The target is the bacterial large ribosomal subunit protein uL18: MNKKKRGRDRRKFRVRKKVAGSKERPRMSVFRSLNHMTVQFIDDDTGTTLAAVSTCEKDLASMKGRTACVGAKRVGELAAERAKAKGIEKVVFDRNGYRYHGRIKSLADAAREKGLQF

The starting binder is a nanobody of 119 residues: QVQLVESGGGLVQAGGSLRLSCAASGSTIKDNFVGWYRQAPGKQRELVAAIEGEGATFYADSVKGRFTISRDNAKNTVYLQMNSLKPGDTAVYYCNLPVISSGEVKSYWGQGTQVTVSS

Folding the sequences together gives this model.
């Protein structure tokens, strides 16, 4: 009986990347530049964006702290509000290779506080 | 009505170069984020390069130093210069324009252009 081989095979398959989004659990994709942040909720099955937020929007472009963590917090809050207005509650977080700290972390923490699950 | 048309793809040998174009109509690219994504068979679309309204750029680690994104506002077109191409760069390349107005976002995607890198 080869119990150990079965366990290793399962661990191998669990290492495979799983970041694809769906309509039920969209991919929350975050882009960050020096000056701006953009969040898109992507349905990877259809190649469409279901909701989004960008600091390039008129009301956000002039906000206090736009390039700092306080601005990222506001973006995360608004992202969660818009996603939930579209019936989105669960997402797959995709930081596009950015480290999970600073503005990225502030955005993610705020989105979780507003009820997005990831 | 916003349309994005990608062009410039094709077959190229490893080490070669291609320049992709994304021509936009129905909306300006001047003040907007424009991203280049790629999708290999059986994989999700991944962001490889982006340029935003003030001109700041992003590159995925896998293409940094090899790919350059730029735009020509007069032609309403975004370019992706791809140098030192590798077989792993083989994919359909899509451009993306998320247009934001009044708290709503409509995100537009082109139909894609195939890039095939042979060894």
């Amino acid at each position: 009986m080869n119990k150990k081989k079965r366990g290793r095979d399962r661990r191998k398959f669990r290492v495979r990347k799983k970041v694809a989004g769906s309509k039920e659990r969209p991919r929350m994709s975050v882009f960050r530049s020096l000056n701006h942040m953009t969040v898109q909720f992507i349905d990877d099955d259809t190649g469409t964006t279901l909701a989004a937020v960008s600091t390039c929007e008129k009301d956000l472009a002039s906000m206090k702290g736009r390039t700092a963590c306080v601005g990222a917090k506001r973006v995360g809050e608004l992202a969660a509000e818009r996603a939930k207005a579209k019936g989105i509650e669960k997402v797959v977080f995709d930081r596009n290779g950015y480290r999970y700290h600073g503005r990225i972390k502030s955005l993610a923490d705020a989105a979780r506080e507003k009820g997005l699950q990831f | 009505q916003v349309q994005l048309v990608e062009s410039g793809g094709g077959l190229v040998q490893a080490g070669g170069s291609l320049r992709l174009s994304c021509a936009a109509s129905g909306s300006t690219i001047k003040d907007n984020f424009v991203g280049w994504y790629r999708q290999a068979p059986g994989k999700q679309r991944e962001l490889v390069a982006a340029i935003e309204g003030e001109g700041a750029t992003f590159y995925a680690d896998s293409v940094k130093g090899r790919f350059t994104i730029s735009r020509d506002n007069a032609k309403n077109t975004v370019y992706l210069q791809m140098n030192s191409l590798k077989p792993g760069d083989t994919a359909v390349y899509y451009c993306n324009l998320p247009v934001i107005s009044s708290g709503e976002v409509k995100s537009y995607w082109g139909q894609g252009t195939q890039v095939t890198v042979s060894s």

The site spans several target strands and their adjoining loops. Binder Phe33, in the CDR1 loop, joins Ala50, Glu52 and Phe58 of CDR2 around target Phe31. CDR3 lies across target Gln40, Thr49, Ala52, Ser54 and Glu57, while the binder's framework reaches target Ala20, Arg27 and Gly47. All structures and binding outcomes here are computed, not measured.

## Step 1

With Phe33Leu, Gly53Ser and Ser107Ala, the binder is predicted to outperform the starting design. Leu33 keeps the contact with target Phe31 and adds Thr38, and Ser53 brushes target His36 and Cys56, where glycine makes no steady contact. Ala107 gives up hydrogen bonds to target Gln40 and Thr49 but still rests against Thr49. This step alone cannot apportion the credit, and all three mutations are carried forward.

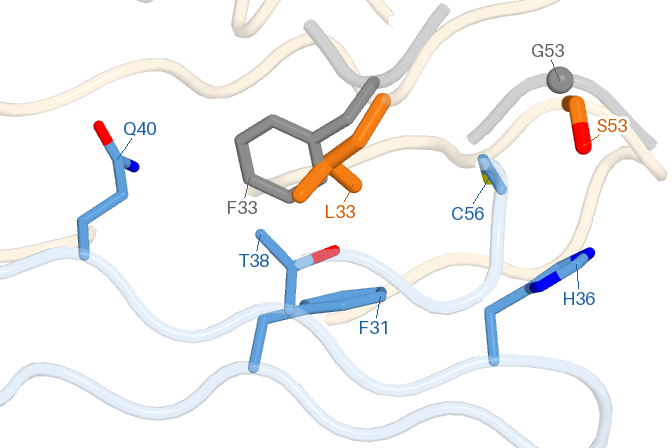
Phe33Leu and Gly53Ser, with old side chains gray, new ones orange, and target Phe31, His36, Thr38, Gln40 and Cys56 blue. Only one of the repeated predictions is pictured each time, with dashes for its possible hydrogen bonds; the discussion ignores those that don't recur across predictions.

## Step 2

After the reversal Leu33Phe, the modelled complex stays about as strong as before. Either hydrophobic side chain lies against target Phe31 and Thr38, and a new salt bridge from binder Glu54 to target Arg66 brings no evident benefit. The gain in step 1 therefore probably comes from Ser53, Ala107 or both. Leu33 stays.

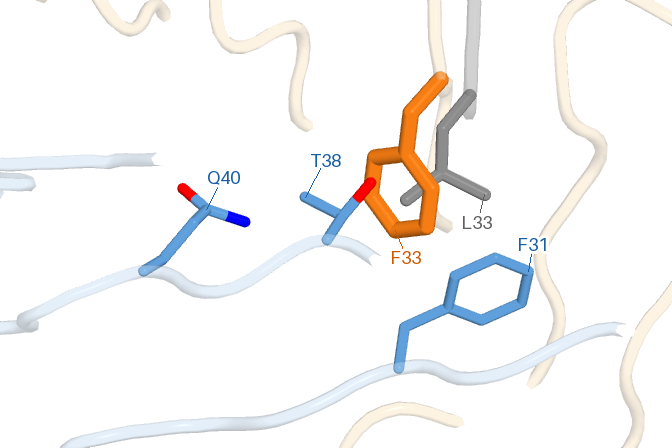
Leu33Phe beside target Phe31, Thr38 and Gln40.

## Step 3

Pairing Leu33Phe with Ser53Asp loosens the binder's predicted hold. Phe33 keeps leucine's partners, while Asp53 turns a glancing contact with target His36 into packing and a hydrogen bond. Since Leu33Phe alone is neutral, aspartate is the likely cause, perhaps because its larger, charged group costs more to accommodate than the bond repays. Neither mutation is kept.

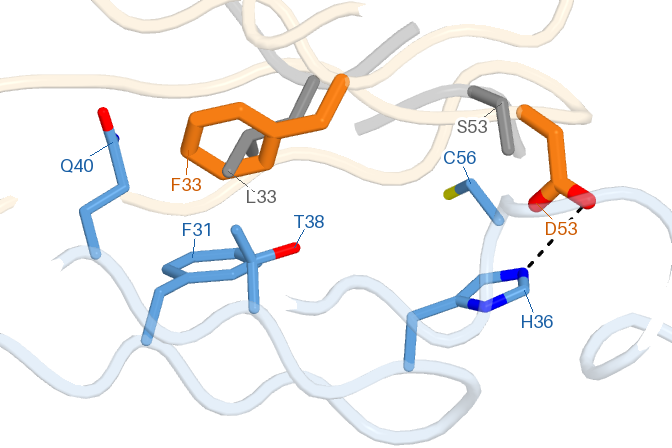
Leu33Phe and Ser53Asp with target Phe31, His36, Thr38 and Cys56.

## Step 4

Predicted affinity after Pro98Leu is improved. In the best design so far, Pro98 only grazes target Thr38, whereas leucine settles against both Thr38 and Gln40. These polar residues also have carbon surfaces, which the longer hydrophobic side chain plausibly covers better. Leu98 is carried forward.

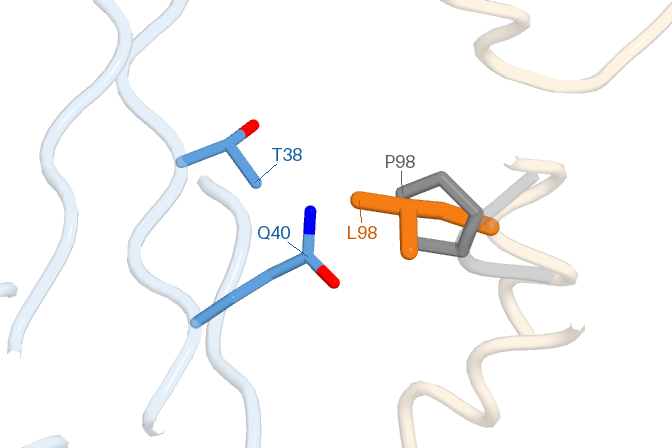
Pro98Leu beside target Thr38 and Gln40.

## Step 5

The variant carrying Leu98Trp and Val105Pro is predicted to fall far below the best design so far. Trp98 adds target Val39, Ala52 and Ser54 to leucine's contacts. Pro105 keeps target Ala52 and Glu57 but loses Val53, and the backbone of binder Gly103 loses its hydrogen bond to target Arg82. The bulky ring or the rigid proline may distort CDR3, and both are discarded.

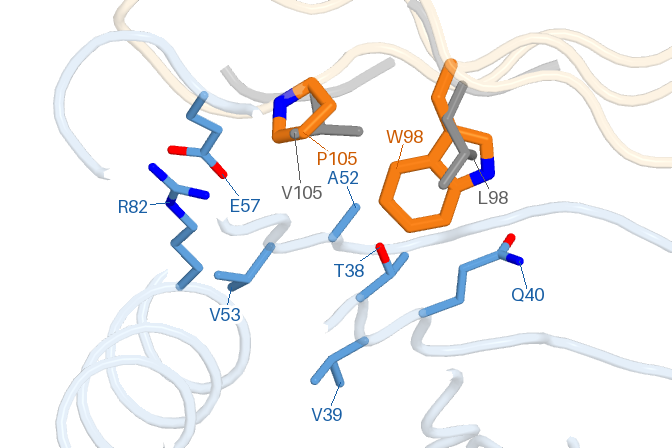
Leu98Trp and Val105Pro with target Thr38, Gln40, Ala52, Val53 and Glu57.

## Step 6

With Leu33Met, the computed strength of the complex is essentially unchanged. Flexible methionine covers target Phe31 and Thr38 as leucine does, suggesting that this patch demands no particular shape. Leu33 remains.

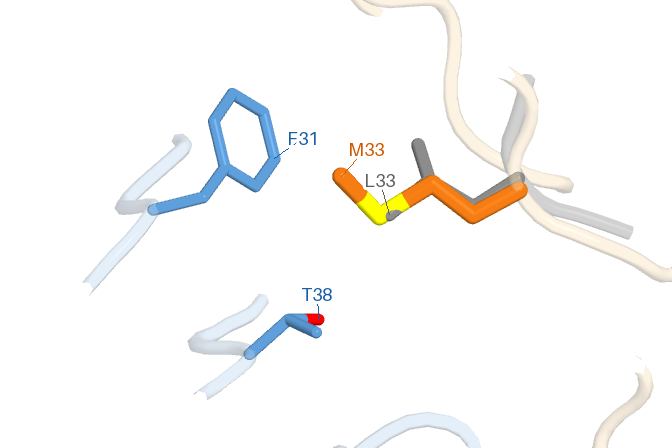
Leu33Met beside target Phe31 and Thr38.

## Step 7

Together, Leu33Arg, Leu98Ile and Glu104Gly give a looser predicted hold. Arg33 still lies on target Phe31 and Thr38, but Ile98 loses Thr38 and retains only target Gln40. Gly104 gives up faint contacts with target Glu57 and Arg82. A partly buried charge, branching closer to the backbone or a floppier loop could each be responsible. None of the three is kept.

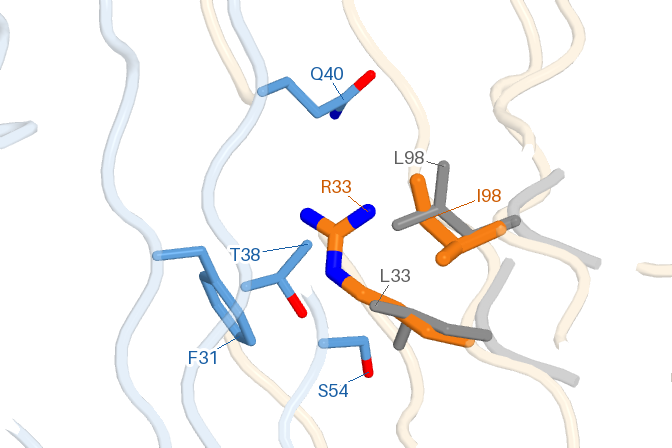
Leu33Arg and Leu98Ile with target Phe31, Thr38, Gln40 and Ser54.

## Step 8

Modelled affinity after Ala107Asn is greatly reduced. Asparagine replaces alanine's packing against target Thr49 with a hydrogen bond, and the whole binder shifts. Binder Ala50 leaves target Phe31, and binder Asn96 loses its hydrogen bond to target Gln40. The likely explanation is that a space able to take alanine or serine is too tight for an amide. Ala107 stays.

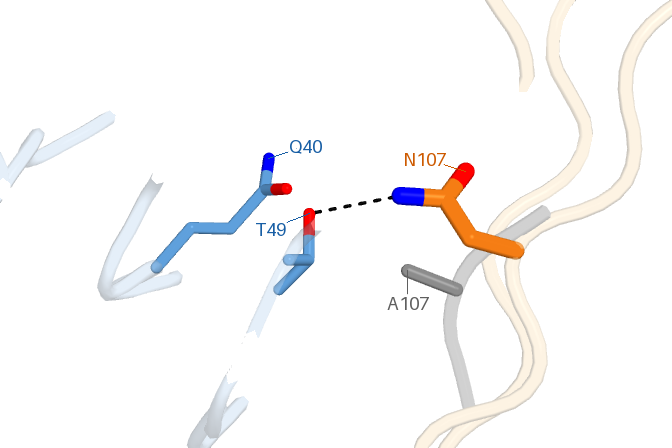
Ala107Asn beside target Gln40 and Thr49.

## Step 9

The Leu33Asn variant is predicted to roughly match the best design so far. Asn33 loses target Phe31 and only skims Thr38, Ser54 and Cys56. Leucine's packing thus seems to contribute little, perhaps because other binder residues also cover Phe31. Leu33 is retained.

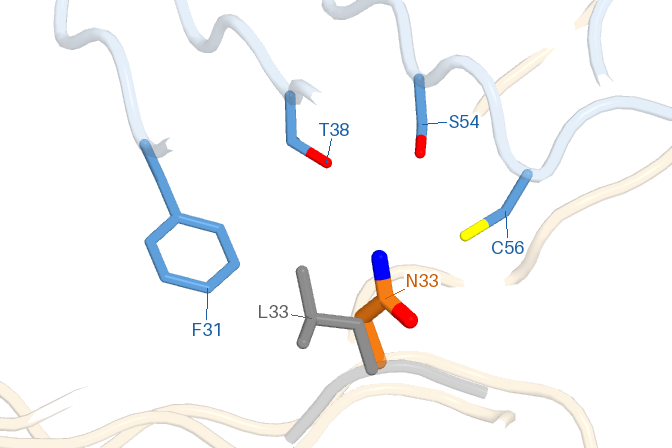
Leu33Asn with target Phe31, Thr38, Ser54 and Cys56.

## Step 10

Owing to Glu52Leu and Ala107Asn, the modelled complex weakens. Leu52 cannot make glutamate's hydrogen bond to target Ser33 and merely brushes Thr38. Asn107 gains contact with target Thr48 and hydrogen bonds to Thr49, but the binder again moves, and its Tyr37 loses a bond to target Gln40. This echoes step 8 and leaves the effect of Leu52 unclear. Both mutations are dropped.

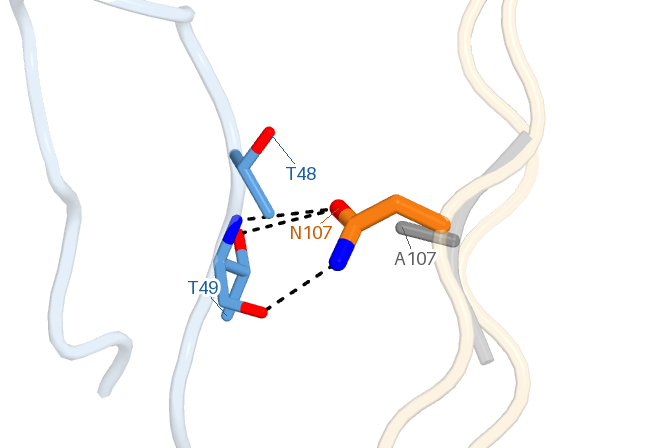
Ala107Asn beside target Thr48 and Thr49, with the old binder superimposed on the new pose.

## Step 11

Leu98Gly makes the predicted hold far looser. Without a side chain, position 98 loses target Thr38 and Gln40, and contacts gained elsewhere do not compensate. Glycine may also make CDR3 more mobile, but together with step 4 the result suggests that leucine's packing matters. Leu98 stays.

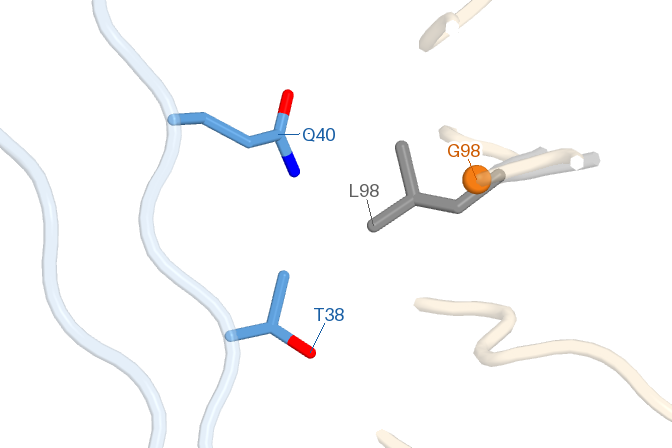
Leu98Gly beside target Thr38 and Gln40.

## Step 12

Expected affinity after Glu54Gln, Asn96Ser and Ile100Leu is reduced. Gln54 loses a light touch on target His36, and the shorter Ser96 lacks asparagine's hydrogen bond to target Gln40. Leu100 meets target Cys56 and Glu57 as isoleucine does. The missing bond is a plausible cause, though it is not tested alone, and the set is discarded.

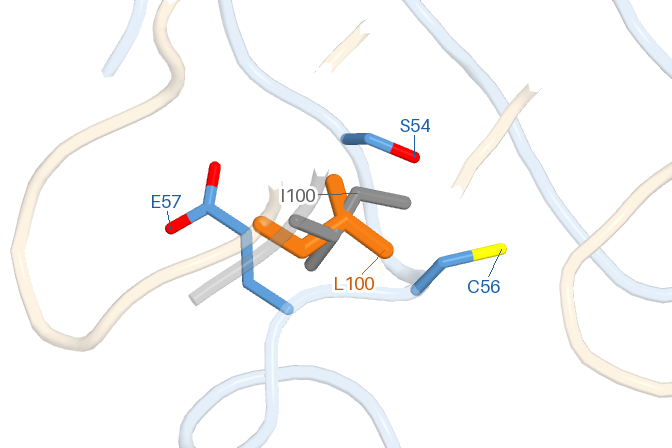
Ile100Leu with target Ser54, Cys56 and Glu57.

## Step 13

With Phe58Met, Ile100Val and Gly103Met, the binder is predicted to stand about level with the best design so far. Met58 trades packing against target Phe31 and Tyr98 for slight contact with Arg32 and Tyr98. Val100 keeps target Cys56 and Glu57, and Met103 keeps the bond to target Arg82, which is made through the backbone. The mutations may each be tolerated or may offset one another, and none is adopted.

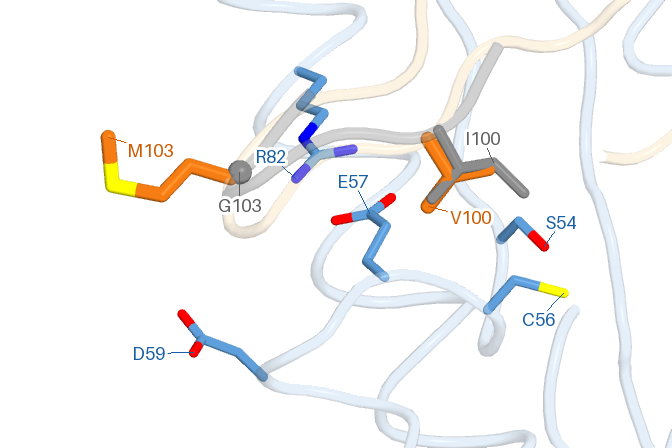
Ile100Val and Gly103Met with target Cys56, Glu57, Asp59 and Arg82.

## Step 14

Owing to Leu33Phe and Glu52Asp, the modelled complex strengthens. Phe33 retains target Phe31 and Thr38. Asp52 preserves the hydrogen bond to target Ser33 and adds packing against Phe31, while binder Glu54 gains a bond to target Asn35. The shorter acid may fit this loop more neatly. Leu33Phe is neutral in step 2, which points toward Asp52, although that comparison lacks Leu98. Both mutations are carried forward.

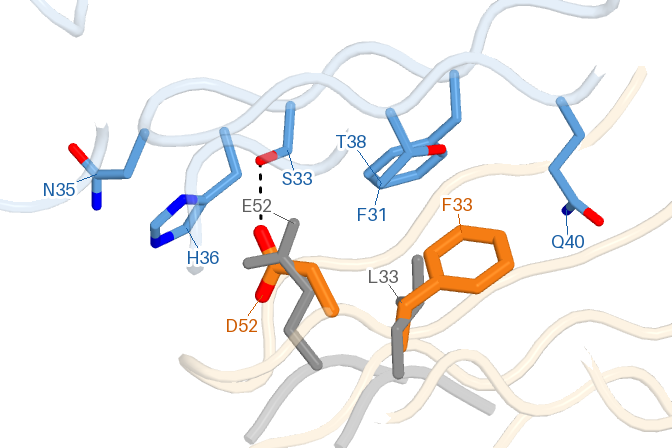
Glu52Asp and Leu33Phe with target Phe31, Ser33, Asn35, His36 and Thr38.

## Step 15

Combining Ile100Thr with Val105Ala tightens the predicted hold. Both smaller residues keep their target partners: Cys56 and Glu57 for Thr100, and Ala52, Val53 and Glu57 for Ala105. Binder Leu98 now reaches target Ser54, and binder Gly103 recovers the bond to target Arg82 lost in step 14, though binder Tyr37 loses its bond to target Gln40. Less bulk may let CDR3 sit more comfortably. The pair is carried forward.

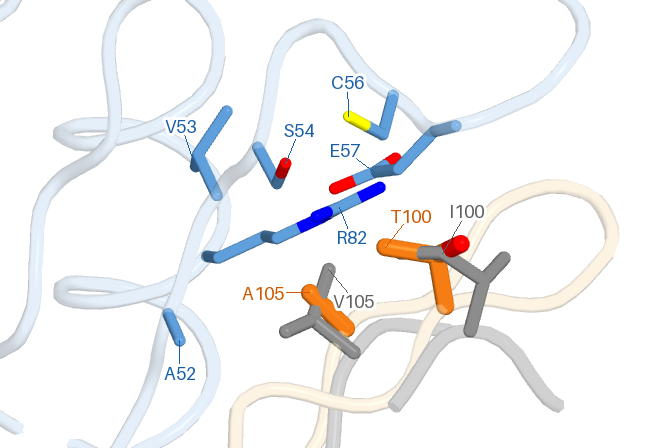
Ile100Thr and Val105Ala with target Ala52, Val53, Cys56, Glu57 and Arg82.

## Step 16

The variant with Phe33Tyr and Ser53Phe is predicted to underperform the best design so far. Tyr33 keeps target Phe31 and Thr38. Phe53 exchanges the hydrogen bond that serine now makes to target His36 for packing against His36 and Cys56. Given the tolerance of position 33, bulk at 53 is the likelier problem. Neither mutation is kept.

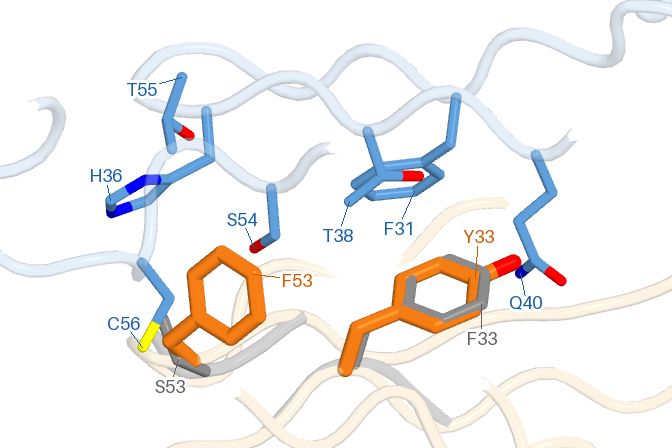
Phe33Tyr and Ser53Phe with target Phe31, His36, Thr38 and Cys56.

## Step 17

With Phe33Leu, Leu98Met and Ala107Asn, the computed complex weakens sharply. Leu33 keeps the same partners, Met98 retains target Thr38 but swaps Ser54 for Gln40, and Asn107 presses on target Gln40 as well as Thr49. Farther away, binder Ser53 and Glu54 lose their hydrogen bonds to target His36. Step 8 makes Asn107 the leading suspect, although the others may contribute. All three are discarded.

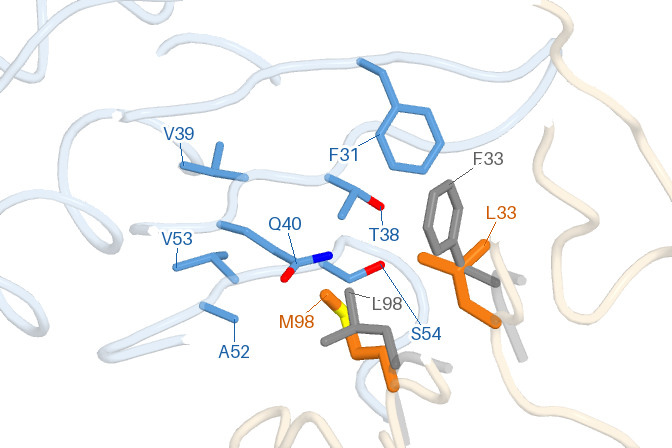
Leu98Met and Phe33Leu with target Phe31, Thr38, Gln40 and Ser54.

## Step 18

Predicted affinity after Ser53Tyr and Ala56Arg is reduced. Tyr53 keeps a hydrogen bond to target His36 and adds packing against His36 and Cys56. Arg56 lies on target Leu34, whereas alanine only grazes target Ser33. However, binder Asp52 leaves target Phe31 and binder Glu54 loses its bond to His36, so the larger side chains may gain contacts at their neighbors' expense. Neither is adopted.

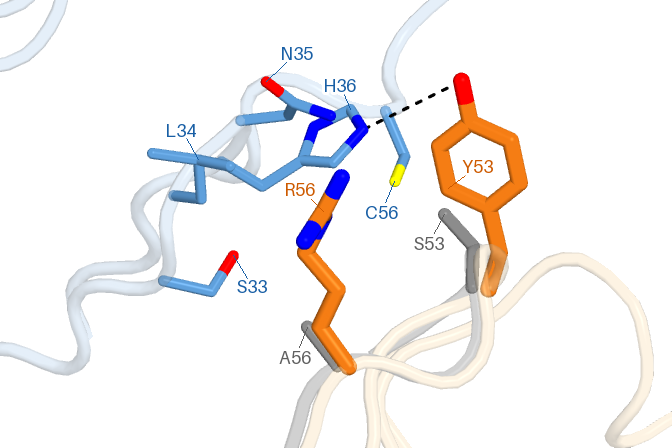
Ser53Tyr and Ala56Arg with target Ser33, Leu34, His36 and Cys56.

## The resulting design

The best design overall comes from step 15: QVQLVESGGGLVQAGGSLRLSCAASGSTIKDNFVGWYRQAPGKQRELVAAIDSEGATFYADSVKGRFTISRDNAKNTVYLQMNSLKPGDTAVYYCNLLVTSSGEAKAYWGQGTQVTVSS

It differs from the start by Glu52Asp, Gly53Ser, Pro98Leu, Ile100Thr, Val105Ala and Ser107Ala. It is predicted to bind far better, and its interface is modelled with confidence.

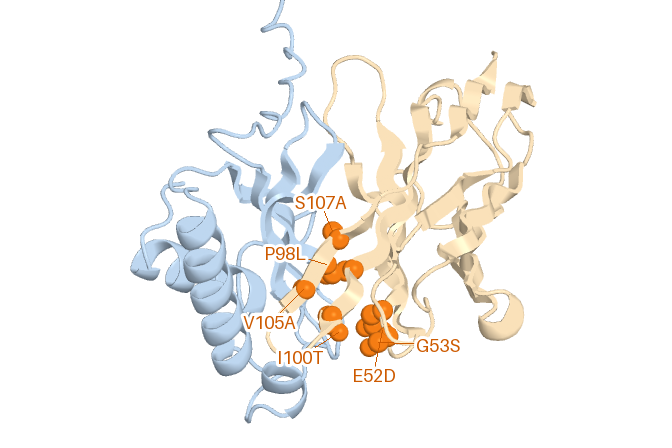
The whole final complex, with the target pale blue, the binder pale orange and side chains that differ from the start as orange spheres.

## What the target wants from a binder

The clearest predicted preferences lie in CDR3. At binder position 98, the predictions favor leucine, a medium-sized hydrophobic residue that covers target Thr38 and its neighbors. Proline does worse and glycine far worse, while tryptophan, isoleucine and methionine appear only in losing combinations. At 107, they favor a small residue such as alanine against target Thr49, and every variant with asparagine there loses ground. Compact Thr100 and Ala105 are favored as a pair near target Glu57.

In CDR2, the predictions lean toward short polar side chains, with Asp52 bonding to target Ser33 and Ser53 to target His36. Variants with aspartate or an aromatic ring at 53 all fare worse. Binder position 33 is permissive, with phenylalanine, leucine, methionine and asparagine performing alike.

Around these positions, binder Ala50 and Phe58 cover target Phe31, binder Glu54 bonds to target Asn35 and His36, and binder Asn96 bonds to target Gln40. Framework residues Gln44, Arg45, Leu47 and Trp109 extend the interface, although none of these supporting residues is tested alone. Overall, the predictions favor filling the space at 98, keeping 53 and 107 small, and avoiding side chains that gain a local contact while disturbing the rest of the interface.